# Designing a minibinder for a MarR family regulator

The target is a MarR family EPS-associated transcriptional regulator from Betaproteobacteria.

Target sequence: MTSRQAKLQEDTYYRVMRLLEENPDLTQRELAQKLGVSVGGLNYCLKALTEKGLVKMQNFANSKNKFGYVYVLTPRGIAEKARLTSNFLKRKMEEYEALKAEIETLKLETLKTTPASTVKMQENNPGQL

Starting binder sequence: GFMEIVRELVELLRSAKNKKLQYIAEHMYRFFFEEDTDDESYKELIEYAIGFAVYALIASGGEFTEEIAEIKERAEELLQ

This is the structural model for those sequences.
């Protein structure tokens, strides 16, 4: 696994754990929907987090007589999320700066092609025919 | 030592008015004092403590920012 792939996987784990911490009653379907991923891809991630002891599946019967399953963070899962926080923030700041630089490059390219530059050249050389 | 840093951060965050800082304190306490951490290296435990400090800084809303940052710096010095 490449360093970039490992960092992307770590960021995905962080996002899943963050959503579980913020929304402790989410089902797998609701989690996948909020993350914008397939249920299958999410299930692979949840299985990996469960094998690491960071999340667990909890059975419950709600007051509406529905039996369901949710994933919750374990104490170790909350600690791991905390540990990953600075790395995730650092990577997101790097992505922001890269996007900002790309936008600046595109702005400069747009300025180079403006008709105002062409009109200014014509005014500066009035004797040229 | 390291465990003094952990206790100091937990007690600081427990005393906060901010409920999120209290939440972080209780989960930090559970990890360091109630979970079995025998499999974690000394370096890994320091990384967890730094992580809790960073999480607290993000959540602080200005409460105890200087104190949390000072404790985080002391933990980071142990990695050096």
């Amino acid at each position: 696994m490449t360093s970039r792939q490992a960092k992307l996987q770590e960021d995905t784990y962080y996002r899943v754990m963050r959503l579980l911490e913020e929304n402790p009653d989410l089902t797998q379907r609701e989690l996948a929907q909020k993350l914008g991923v397939s249920v299958g891809g999410l299930n692979y991630c949840l299985k990996a987090l469960t094998e690491k002891g960071l999340v667990k599946m909890q059975n419950f019967a709600n007051s509406k007589n529905k039996f369901g399953y949710v994933y919750v963070l374990t104490p170790r899962g909350i600690a791991e999320k905390a540990r990953l926080t600075s790395n995730f923030l650092k990577r997101k700041m790097e992505e922001y700066e890269a996007l900002k630089a790309e936008i600046e490059t595109l702005k400069l390219e747009t300025l180079k092609t403006t008709p105002a530059s062409t009109v200014k050249m014509q005014e500066n050389n009035p004797g040229q025919l | 030592g390291f465990m003094e840093i952990v206790r100091e951060l937990v007690e600081l965050l427990r005393s906060a008015k901010n409920k999120k800082l209290q939440y972080i304190a209780e989960h930090m306490y559970r990890f360091f004092f109630e979970e079995d951490t025998d499999d974690e290296s000394y370096k890994e435990l320091i990384e967890y403590a730094i992580g809790f400090a960073v999480y607290a800084l993000i959540a602080s809303g200005g409460e105890f920012t200087e104190e949390i940052a000072e404790i985080k710096e002391r933990a980071e010095e142990l990695l050096q």

Every structure and every effect on binding described here comes from computation, not laboratory measurement.

## The aromatic face of helices 2 and 3

Problem: What happens when the binder changes Y to L at position 48 and Y to Q at position 55?

Solution: Computed binding drops sharply. Originally, these helix 3 tyrosines hydrogen-bond to target E80 and E21, respectively, and together cover A79, A82 and R83. The variant has no reliable placement, and neither substitution can be blamed alone.

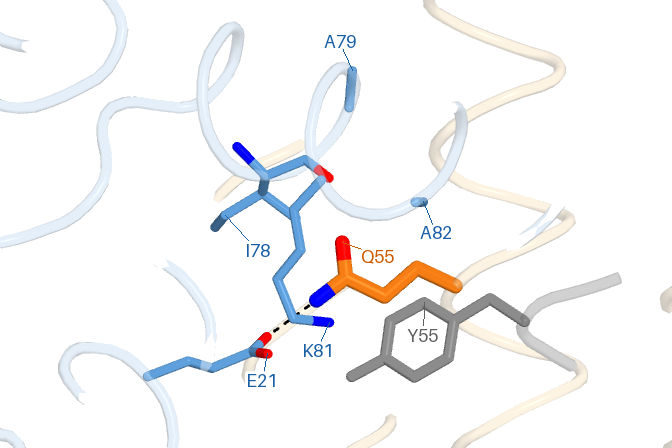
Y to Q at position 55, with the old side chain gray, the new one orange, and target residues including E21 and A82 blue. Each close-up shows one of several predicted models, with close polar atoms joined by dashes; the text follows the consensus of the predictions, so the two can differ.

Problem: What about F to L at position 31 with I to F at position 58?

Solution: The pair is predicted to bind worse. On helix 2, F31 rests against target A79, whereas leucine only grazes that area. Binder I58 brushes target T85 and L89, but F58 finds no lasting contact. Binder Y48 also loses its hydrogen bond to target E80.

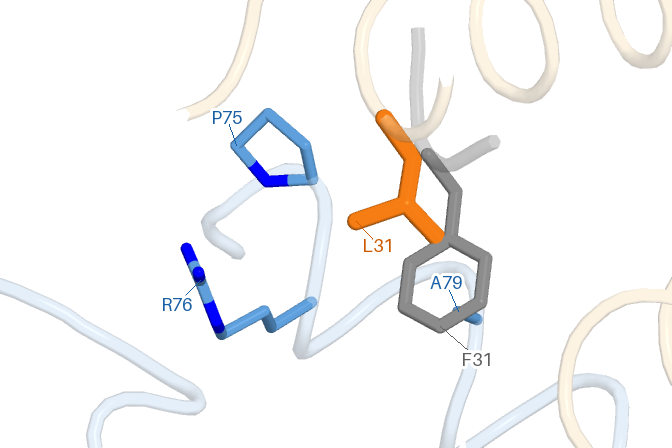
F to L at position 31, beside target P75, R76 and A79.

Problem: What does Y to Q at position 48 do alone?

Solution: It is predicted to destabilize the complex greatly, leaving no dependable binding geometry. Glutamine can hydrogen-bond, but probably cannot replace the ring lying against target A79 and R83.

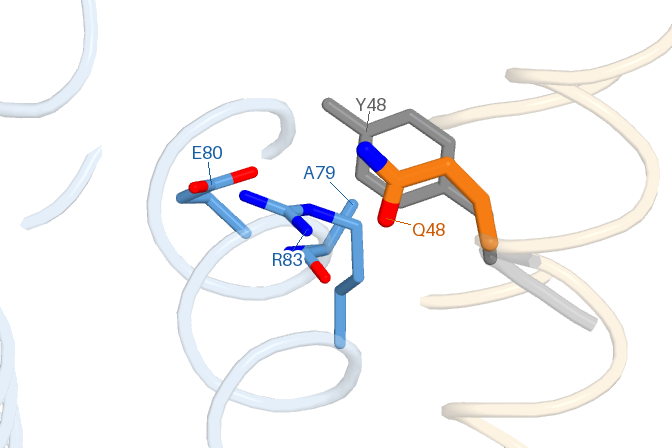
Y to Q at position 48, near target A79, E80 and R83.

Problem: How does Y to E at position 55 fare?

Solution: The substitution is expected to enhance affinity, making this the best design so far. Glutamate gives up the hydrogen bond to target E21 but keeps contact with A82, forms a salt bridge with K81 and hydrogen-bonds to T85. A carboxylate seems well suited to the neighboring amine and hydroxyl.

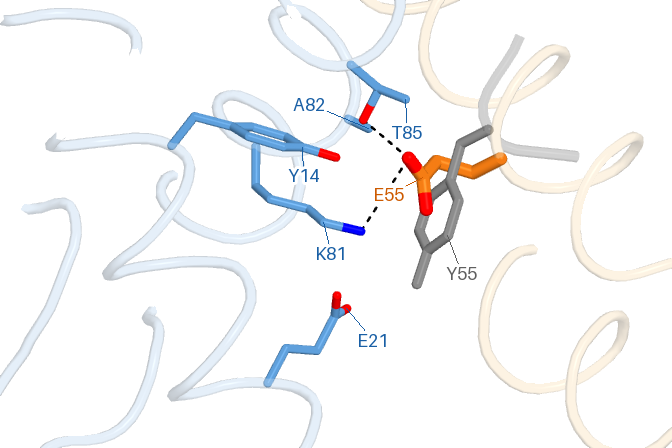
Y to E at position 55, with target E21, K81, A82 and T85.

Problem: With E55 kept, what follows from F to I at position 31 and E to I at position 47?

Solution: The modelled interaction gets much weaker, and the binder's placement becomes uncertain. The pair removes a ring touching target R76 and A79 and an acid paired with target R83. Either loss could matter.

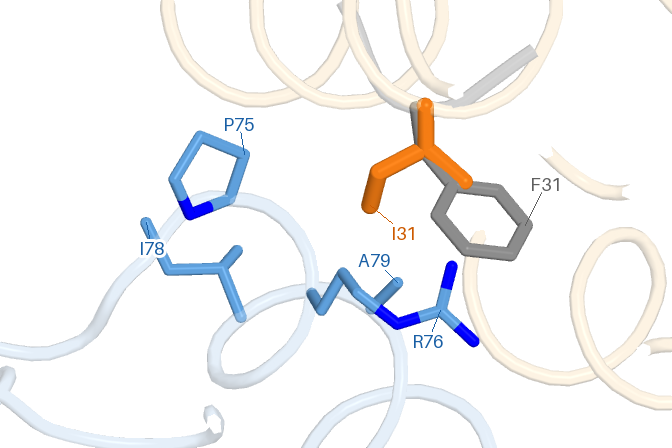
F to I at position 31, overlaid on the earlier pose near target R76 and A79.

Problem: What comes of Y to F at position 48 plus V to F at position 54?

Solution: Computed binding goes up, and both substitutions are kept. Binder F48 still lies against target A79, E80 and R83, without the hydrogen bond. Where V54 hardly reaches the target, F54 covers T85, S86 and L89, plausibly burying more nonpolar surface. This trial cannot separate the two effects.

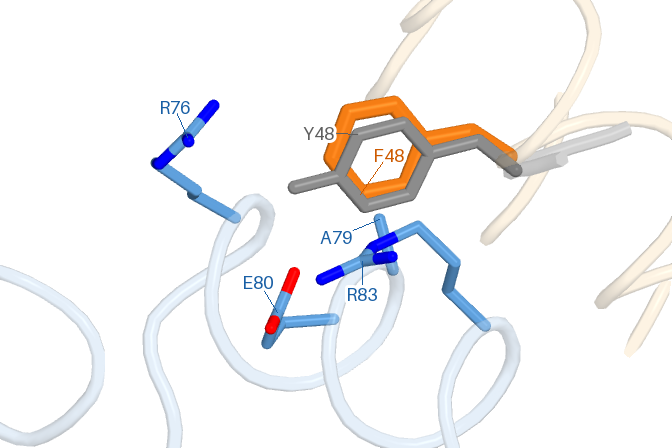
Y to F at position 48, beside target A79, E80 and R83.

## Helix 2, the loop and helix 3

Problem: What if H to N at position 27 accompanies F to V at position 54 and E to Y at position 55?

Solution: This combination is expected to reduce affinity. Binder N27 touches target I78, as histidine does. Valine loses the packing against target T85 and L89, while tyrosine regains target E21 at the expense of the K81 salt bridge and T85 hydrogen bond. The helix 3 reversions look the likelier cause.

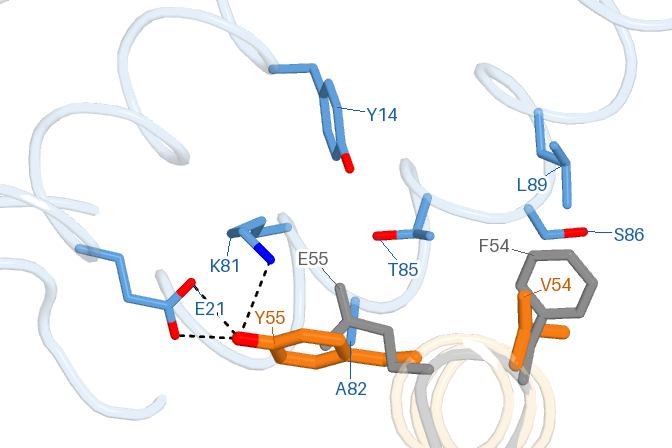
E to Y at position 55 and F to V at position 54, with target E21, K81, T85 and L89.

Problem: How about H to N at position 27, E to F at position 40 and I to V at position 50?

Solution: Together they are predicted to stabilize the complex, and all enter the best design so far. In the loop, F40 still leans on target R76 but cannot form E40's salt bridge; binder D39 now makes one instead. Binder N27 keeps contact with target I78 and F52 gains it, while position 50 has no stable contact before or after. A ring beside arginine may be favorable, but no substitution is isolated.

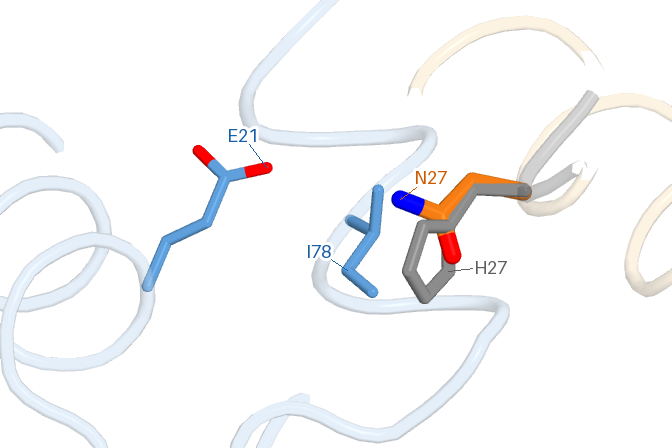
H to N at position 27, near target E21 and I78.

Problem: What is the effect of F to V at position 54 with E to V at position 55?

Solution: The modelled interaction weakens. Binder V54 holds only target S86. V55 still meets target A82 and T85, but cannot make glutamate's salt bridge or hydrogen bond. Both reach and polarity may contribute.

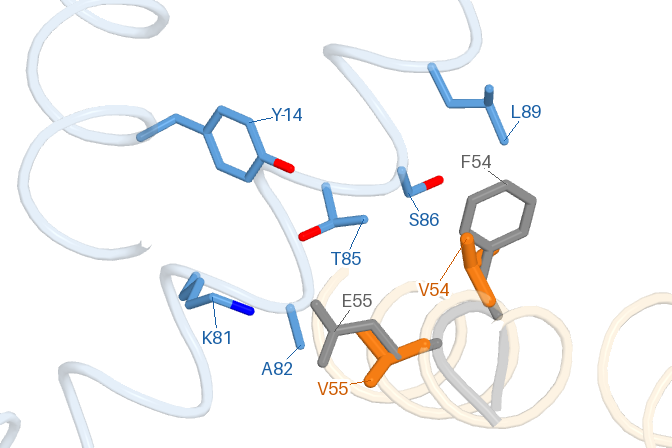
E to V at position 55 and F to V at position 54, with target K81, T85, S86 and L89.

Problem: What results from F to L at position 40, F to D at position 48 and F to V at position 54?

Solution: The variant is predicted to bind far worse, with no trustworthy arrangement. It removes rings contacting the target from R76 to L89, and aspartate would probably sit uncomfortably near target E80, another acid.

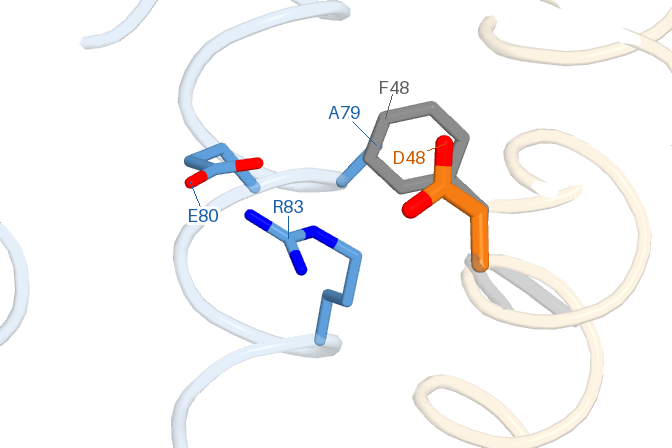
F to D at position 48, overlaid on the earlier pose beside target A79, E80 and R83.

Problem: How does the binder respond to F to K at position 31 and F to M at position 54?

Solution: Computed binding falls steeply, and the new contacts cannot be placed reliably. Lysine would bring positive charge toward target R76, while flexible methionine may cover target T85, S86 and L89 less well than a ring.

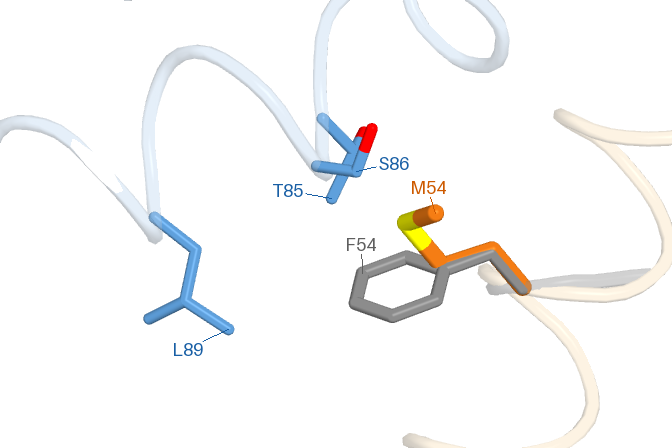
F to M at position 54, overlaid on the earlier pose near target T85, S86 and L89.

Problem: What does F to D at position 52 change?

Solution: It is expected to reduce affinity greatly, and no clear bound structure emerges. Binder F52 sits against target I78, A79 and A82. This nonpolar patch probably offers a charged aspartate little compensation for shedding its water.

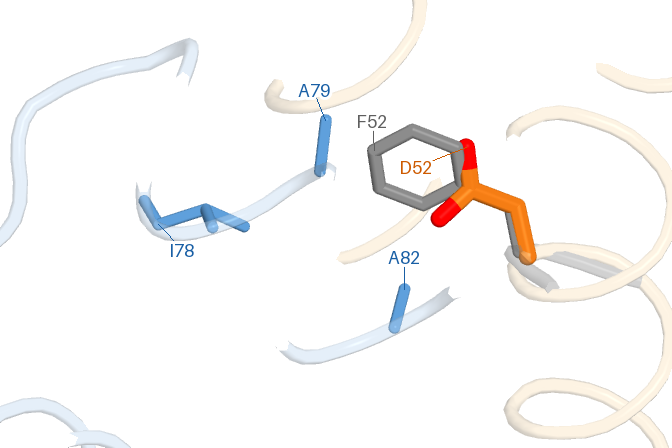
F to D at position 52, overlaid on the earlier pose against target I78, A79 and A82.

Problem: What about Y to A at position 23 with F to Y at position 31?

Solution: The modelled interaction becomes far weaker. On helix 2, Y23 touches and hydrogen-bonds to target E21, whereas alanine makes no lasting contact. Binder Y31 retains target R76 and A79 and adds P75. Losing Y23 is the more visible explanation, though the added hydroxyl could also carry a cost.

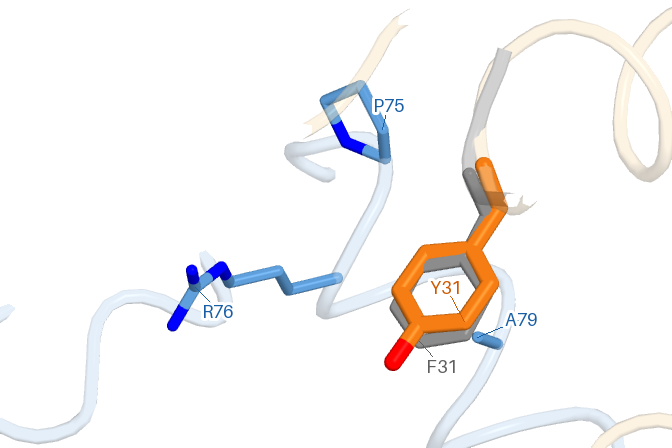
F to Y at position 31, beside target P75, R76 and A79.

## Along the target from P75 to L89

Problem: What happens with E to Q at position 35 and G to E at position 51?

Solution: The pair is predicted to destabilize the complex severely, leaving its geometry unresolved. Neutral glutamine cannot keep binder E35's salt bridge to target R76. Binder G51 lies close to target A82 and R83, where a larger residue may not fit.

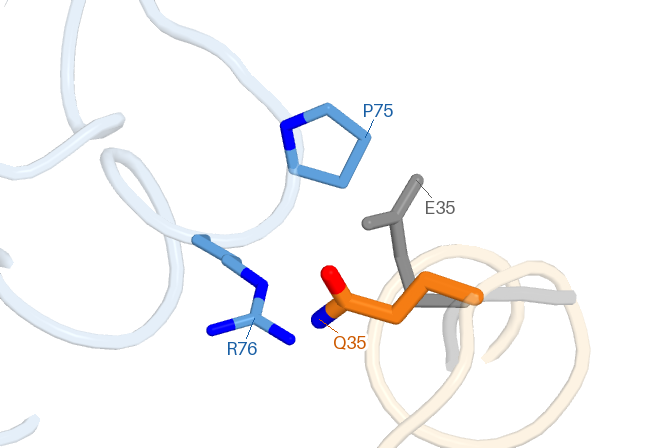
E to Q at position 35, overlaid on the earlier pose near target P75 and R76.

Problem: What does F to Y at position 48 do by itself?

Solution: Computed binding is essentially unchanged, so F48 stays. Tyrosine keeps the same packing and restores the hydrogen bond to target E80, suggesting that the ring matters more than the hydroxyl. By inference, F54 probably drives the gain in the trial that introduces both phenylalanines.

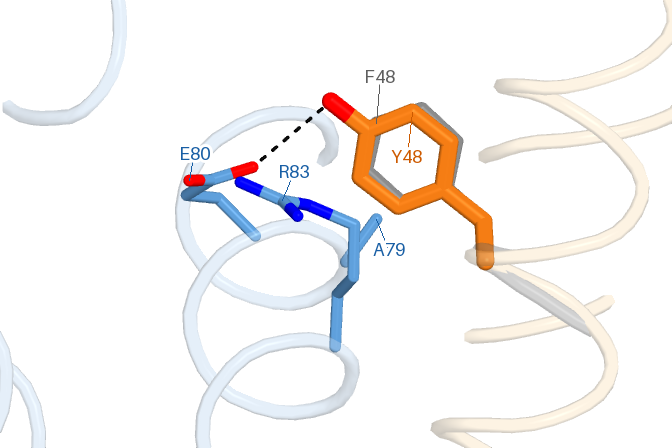
F to Y at position 48, with target A79, E80 and R83.

Problem: How do E to P at position 35 and F to W at position 54 fare?

Solution: This design is predicted to bind much worse. Proline loses glutamate's contacts with target P75 and R76, and binder D36 and D39 lose their bonds to R76, perhaps because the loop changes shape. Tryptophan keeps target S86 and L89 but not T85, which also loses its hydrogen bond to binder E55.

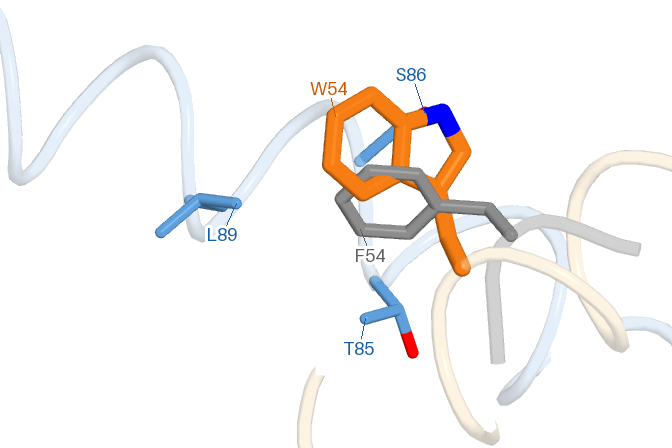
F to W at position 54, near target T85, S86 and L89.

## What this target wants from a binder

The best design overall carries N27, F40, F48, V50, F54 and E55. It is predicted to bind far better than the start, with a confidently modelled interface.

Final binder sequence: GFMEIVRELVELLRSAKNKKLQYIAENMYRFFFEEDTDDFSYKELIEFAVGFAFEALIASGGEFTEEIAEIKERAEELLQ

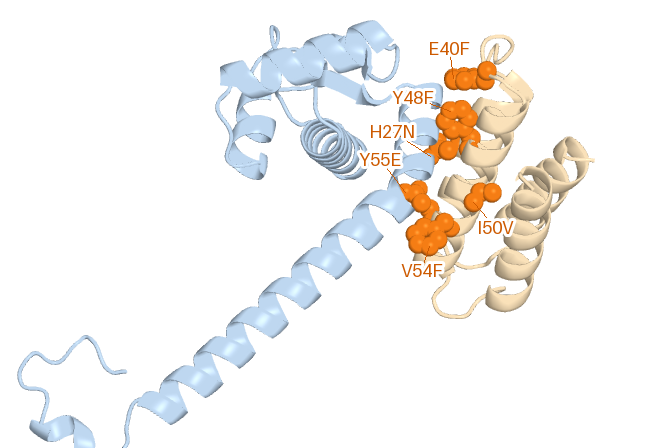
The whole final complex, with the target pale blue, the binder pale orange and substituted side chains as orange spheres.

The predictions favor aromatic side chains along the target's helical surface: binder F52 against target I78, A79 and A82, and F or Y at position 48 against target A79, E80 and R83. They also favor binder F31 beside target R76 and A79, and F54 over target T85, S86 and L89, though that evidence comes from combined substitutions.

Around these rings, the models favor matched polar partners, most clearly binder E55 with target K81 and T85. The best design also pairs binder E47 with target R83 and binder Y23 with target E21, and surrounds target R76 with the loop's E35, D39, F40 and D36 backbone.

The predictions argue against trading the rings at binder positions 48 and 52 for smaller polar or acidic side chains. More tentatively, they discourage nonaromatic residues at 23, 31 and 54, losing the acids at 35 and 47, and enlarging G51.